A histidine on a loop of the target lay within reach of four side chains of the starting binder, a 124-residue nanobody. The target was the PI3K-RBD domain of Dictyostelium discoideum phosphatidylinositol 3-kinase 1. Every structure and binding outcome here came from computation rather than experiment.

Target sequence: GNKILISIFLPITQVTKTLDLELNETADQFTNRLFTKNYSKHLPNVNSNDFILKVVGSSDFIHGPHDIRTFESIRNHIIQGTKPQLTLIQ

Starting nanobody: ELQLVESGGGLVQAGGSLTVSCAASGRTDNILLAGWSRQAPGKERELVAGIARLGYTSYADSVKGRFTISRDNAKNTLYLQMNSLKPEDTAMYYCAALRLNPDDDYGGKEIDYWGQGTQVTVSG

Co-folded model of the target and the binder:
């Protein structure tokens, strides 16, 4: 399909979640969806731009208007059929 | 079941101060986010202030610098200290919490809980 499962650590709430990553989203679109879904009902004015998305064990940072599947760290997991472990860092 | 009960609302003159409280009872573990919203007559409910598990706080622009959210984990109580109150702050103030309900799987289920509200009226 057009989705993969990921694991992500959310530092504001200190929880790890398993959720779908839509392969046709941009990195910015995914990050905004993540913040809307997890924070917007209870935290006013949380700015997703203060955080950056990263795959654990990778050197690249996932941000910007590019489809998230184009990032090497994400693409490598798709090719290998493995579940990426992501985190938000400040 | 997590229950939230607000108290401390009342009538206060413009420029005054008031603290509202939200007591949590029942299933008080695993609260990820908590906060205050308000609704004035004829207006949509708006977020006012929020606090996360490790103490991260955020505020709506309309209250920043005047309102302070805090919590006392020993008493399971959330506070909103409101200073420099304006007539525009007149509203029903609601406490809310997002609780992670543990499940047999990796994420559990996140459930919203709301109190019944406490009225704050700012005169003058």
């Amino acid at each position: 399909g057009n989705k993969i499962l990921i694991s992500i650590f959310l530092p504001i709430t200190q929880v790890t979640k398993t959720l779908d990553l839509e392969l046709n989203e941009t990195a910015d679109q995914f990050t905004n969806r993540l913040f809307t879904k997890n924070y917007s009902k209870h935290l006013p004015n949380v700015n997703s731009n203060d955080f950056i998305l990263k795959v654990v064990g990778s050197s690249d940072f996932i941000h910007g208007p590019h489809d998230i599947r184009t990032f090497e760290s994400i693409r490598n997991h798709i090719i290998q059929g493995t579940k990426p472990q992501l985190t938000l860092i400040q | 079941e997590l229950q939230l009960v607000e108290s401390g609302g009342g009538l206060v003159q413009a420029g005054g101060s008031l603290t509202v409280s939200c007591a949590a009872s029942g299933r008080t573990d695993n609260i990820l986010l908590a906060g205050w919203s308000r609704q004035a007559p004829g207006k949509e409910r708006e977020l006012v202030a929020g606090i996360a598990r490790l103490g991260y706080t955020s505020y709506a622009d309309s209250v920043k610098g005047r309102f302070t959210i805090s919590r006392d984990n020993a008493k399971n109580t959330l506070y909103l200290q409101m200073n420099s109150l304006k007539p525009e702050d007149t509203a029903m103030y609601y406490c809310a919490a997002l609780r992670l309900n543990p499940d047999d799987d990796y994420g559990g289920k996140e459930i919203d809980y709301w109190g019944q509200g406490t009225q704050v009226t700012v005169s003058g």

Numbering is sequential along each chain and follows no antibody scheme. The histidine, His42, belonged to the target's Ser40 to Asn47 loop, and the nanobody also met a second stretch, from Ile12 to Lys17. Each variant carried one substitution on the baseline, the best design so far.

Changing Asp112 to Asn in the binder's CDR3 gave predicted binding on a par with the baseline, so Asp stayed. The neutral amide kept the hydrogen bond to target His42 but gave up the salt bridge with Lys41. That charge pair apparently added little, perhaps because water competes well for charged groups.

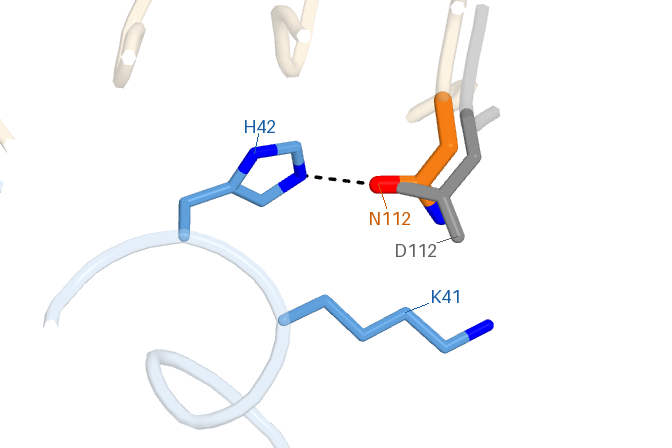
Asp112 to Asn beside target Lys41 and His42, with the old side chain gray, the new one orange and the target's residues blue. Throughout, dashed lines are the polar contacts of just the one model drawn; some don't hold up in repeat predictions, and the text doesn't count them.

With Arg53 to Ile in CDR2, predicted engagement with the target intensified, and this variant became the baseline. Arginine had only grazed target residues Ile12 through Val15, whereas isoleucine settled against Thr13 and Gln14. A compact, branched hydrocarbon probably suited this surface better than a long, flexible cation. The gain came despite binder Leu33 losing contact with target Tyr39.

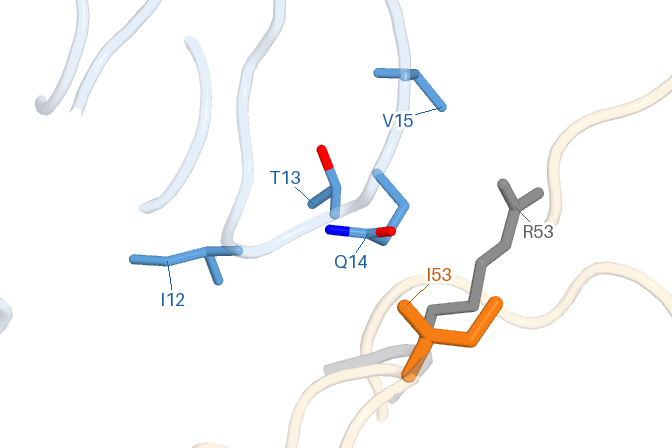
Arg53 to Ile, with target Ile12, Thr13, Gln14 and Val15.

Modelled binding after changing Ile53 to Pro was weaker, and Ile was retained. Proline merely brushed target Ile12 and Thr13, and binder Tyr59 lost its backbone hydrogen bond to target Asn45. Besides giving up isoleucine's packing, the rigid ring may have disturbed the shape of CDR2.

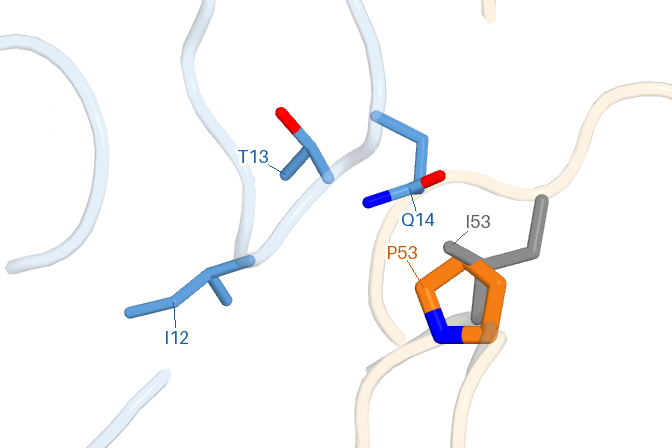
Ile53 to Pro, with target Ile12, Thr13 and Gln14.

It seemed that Leu32 to Arg in CDR1 left predicted affinity where it was, so Leu stayed. Arginine preserved the packing against target Thr13 and Val15 and added a hydrogen bond to the Thr13 backbone, while binder Leu33 regained target Tyr39. The cost of stripping water from a charged group may have offset these additions.

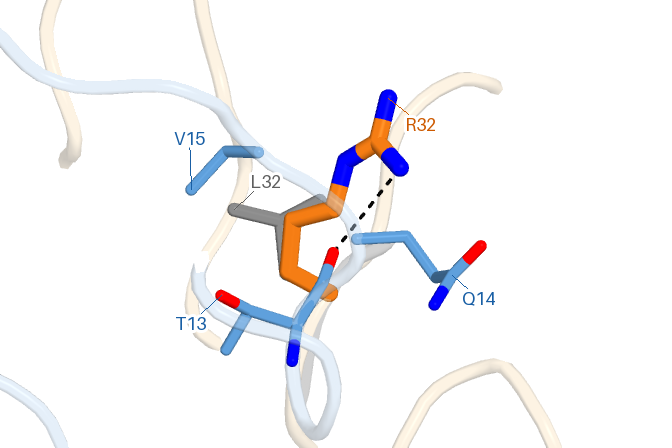
Leu32 to Arg, with target Thr13, Gln14 and Val15.

The modelled grip of the Leu33 to Tyr variant loosened sharply, and it was set aside. This CDR1 leucine spanned both parts of the site, touching target Thr13, His42 and Leu43. Tyrosine kept those partners and hydrogen-bonded to the backbone of target Asn38, but binder Tyr56 came away from target Leu43. The larger ring may have crowded the interface, although the contacts alone did not explain so large a loss.

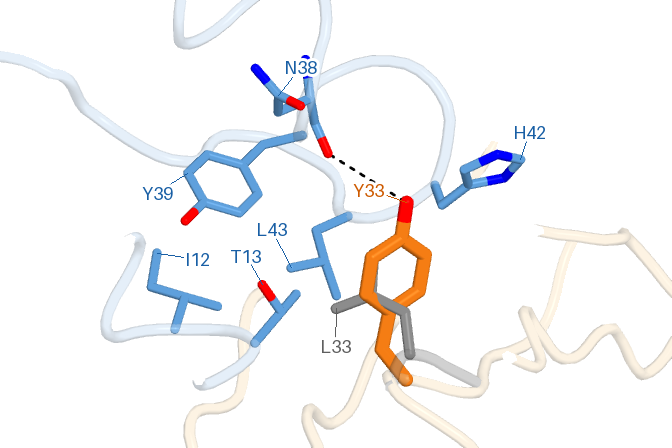
Leu33 to Tyr, with target Thr13, Asn38, Tyr39, His42 and Leu43.

For the Asp112 to Thr variant, the computed result was parity with the baseline, and Asp remained. Like asparagine, threonine held the hydrogen bond to target His42 without the salt bridge to Lys41, again suggesting that the charge was dispensable.

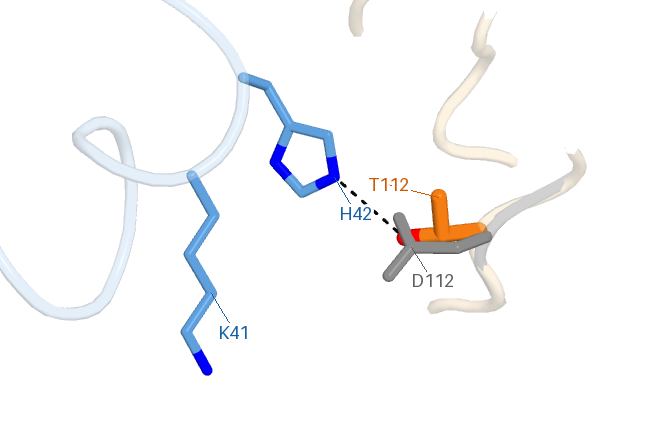
Asp112 to Thr, with target Lys41 and His42.

The Asp112 to Ser variant's predicted engagement remained steady, and the baseline stood. Even this small hydroxyl side chain reached target His42, though the salt bridge was gone. Elsewhere, binder Leu33 picked up target Tyr39 and binder Tyr56 released target Val46. The bond to His42 was common to every residue tried at 112, but no variant tested its worth by removing it.

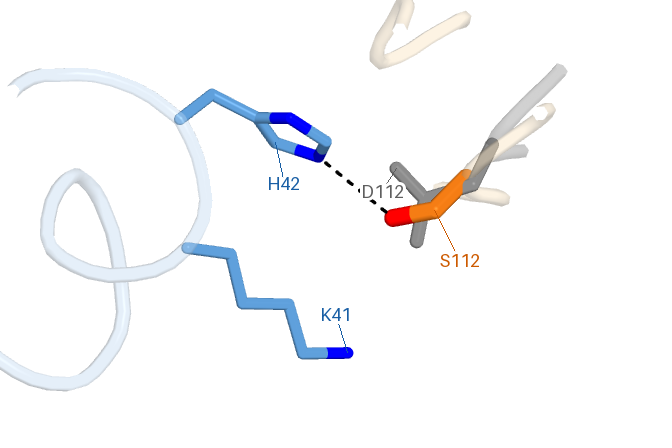
Asp112 to Ser, with target Lys41 and His42.

Computed binding after substituting Ile53 to Ser was weaker, so Ile stayed. Serine, probably too small to cover the same surface, only skimmed target Ile12 and Thr13. New contacts from binder Leu33 to target Tyr39, and from binder Tyr106 to target Leu5 and Thr18, did not make up the difference.

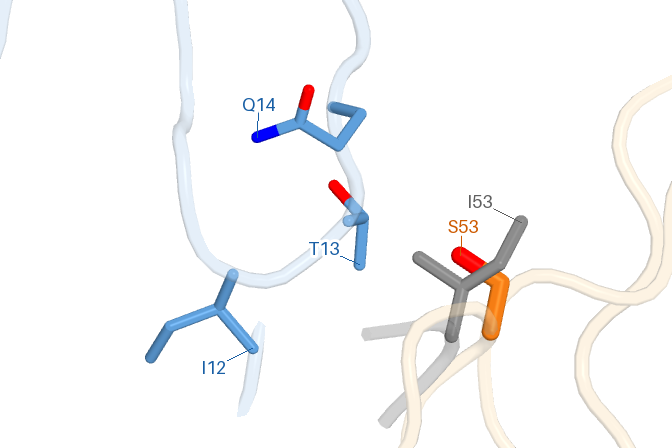
Ile53 to Ser, with target Ile12, Thr13 and Gln14.

Ile53 to Gln appeared to leave predicted affinity lower, and it was not kept. Glutamine made only glancing contact with target Ile12, Thr13 and Gln14, and binder Tyr56 lost target Val46. Taken with arginine, proline and serine, it suggested that this position needed branched, nonpolar bulk more than reach.

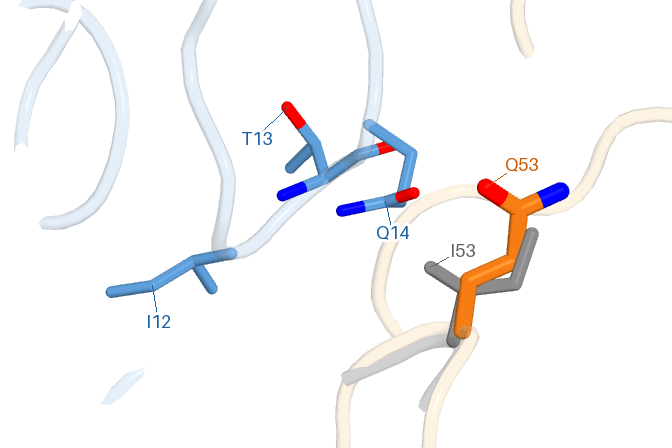
Ile53 to Gln, with target Ile12, Thr13 and Gln14.

The modelled grip of the Tyr56 to Leu variant neither tightened nor loosened, and Tyr stayed in CDR2. Its ring had rested on target Ile12, Leu43 and Val46, while leucine found no lasting contact. New packing of binder Leu33 on target Tyr39 and binder Ser58 on target Pro44 may have compensated, or the ring may have contributed less than its hydrophobic surroundings implied.

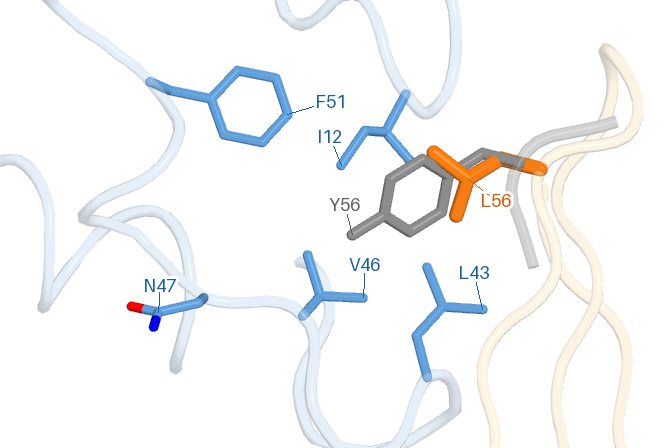
Tyr56 to Leu, with target Ile12, Leu43, Val46, Asn47 and Phe51.

For Leu100 to Arg in CDR3, the predicted result was a slight gain in binding, and the substitution was carried forward. Leucine had hardly reached target Val15, but arginine lay against it, plausibly using the hydrocarbon portion of its longer side chain. No salt bridge appeared, and binder Tyr56 slipped off target Val46.

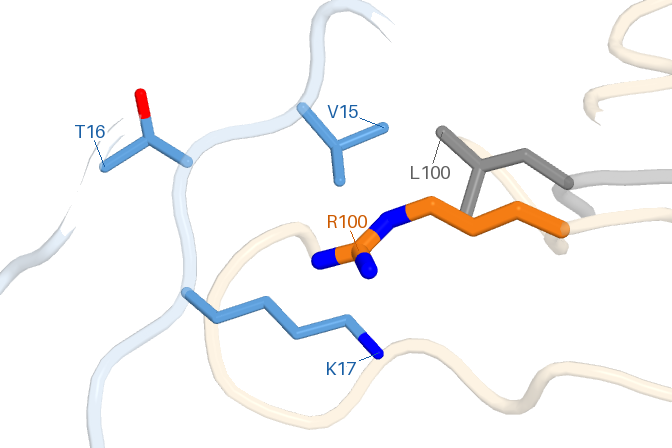
Leu100 to Arg, with target Val15, Thr16 and Lys17.

When Leu33 to Tyr was tried on this new baseline, predicted engagement faded severely, and Leu was kept. In this comparison leucine touched target Thr13, Tyr39, His42 and Leu43. Tyrosine retained only His42 and Leu43, adding a hydrogen bond to the His42 backbone. Contacts gained by binder Tyr56 with target Val46 and binder Tyr106 with target Thr16 did not rescue it. In both backgrounds, leucine's fit seemed to matter more than an extra hydrogen bond.

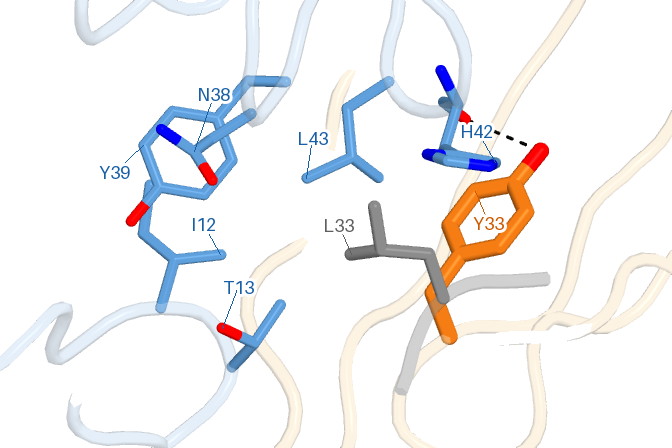
Leu33 to Tyr, with target Ile12, Thr13, Asn38, Tyr39, His42 and Leu43.

Expected binding after changing Leu54 to Lys in CDR2 was about the same, leaving the baseline in place. Lysine leaned on target Gln14 as leucine had, with no evident partner for its charge. Binder Ile53 lost its own contact with Gln14, while binder Tyr56 recovered target Val46.

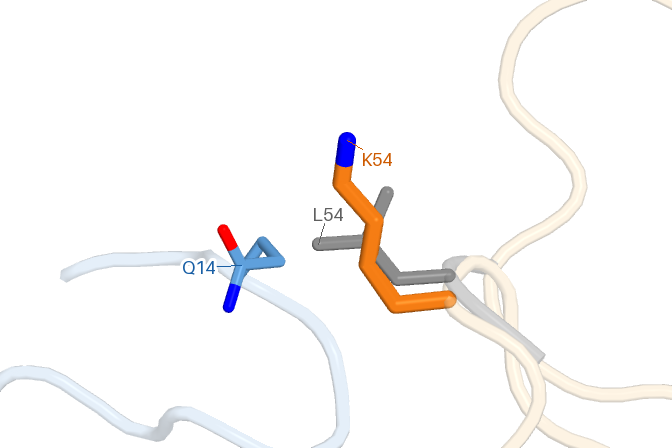
Leu54 to Lys, with target Gln14.

Leu54 to Thr left predicted affinity higher, and it was adopted. Where leucine had touched only target Gln14, threonine nestled against Ile12, Thr13 and Gln14 and hydrogen-bonded to the Ile12 backbone, although binder Ile53 let go of Gln14. A short side chain bearing a hydroxyl probably fitted close to this loop and satisfied its backbone in a way that leucine and lysine had not.

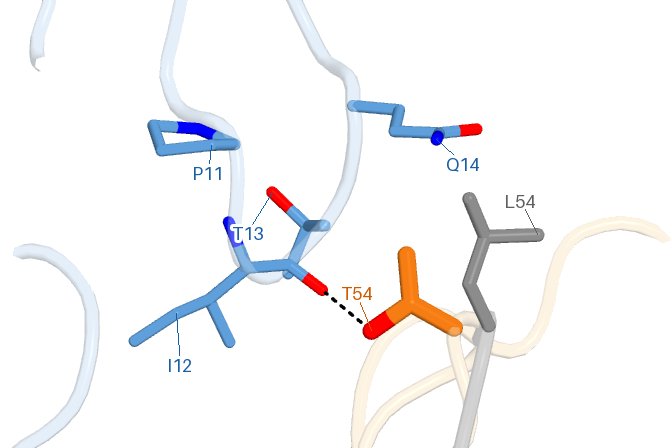
Leu54 to Thr, with target Pro11, Ile12, Thr13 and Gln14.

The best design thus combined Arg53 to Ile, Leu100 to Arg and Leu54 to Thr. It was predicted to bind far better than the starting nanobody, and its interface was modelled with confidence.

Final nanobody: ELQLVESGGGLVQAGGSLTVSCAASGRTDNILLAGWSRQAPGKERELVAGIAITGYTSYADSVKGRFTISRDNAKNTLYLQMNSLKPEDTAMYYCAALRRNPDDDYGGKEIDYWGQGTQVTVSG

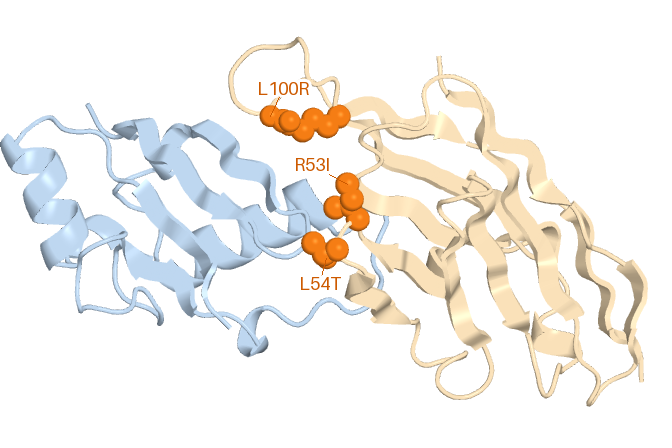
The whole final complex, with the target pale blue, the binder pale orange and the side chains that differ from the start as orange spheres.

Overall, the predictions favored a close fit along the target's Ile12 to Val15 stretch: branched, nonpolar Ile at binder position 53, small, hydrogen-bonding Thr at 54 and, more modestly, Arg at 100 to reach Val15. They also favored Leu at 33, bridging target Thr13 to His42 and Leu43. Binder Leu47, Ser58, Tyr59, Asp61 and Leu98 held the histidine's loop, Ala52 met target Ile12 and Glu110 paired with target Lys17, but none of these was varied. Binder positions 32 and 56 tolerated the substitutions tried, and 112 accepted small polar side chains, charged or not, that bonded to His42. The models argued against Pro, Ser, Gln or Arg at 53, and most strongly against Tyr at 33, even when it offered a new hydrogen bond.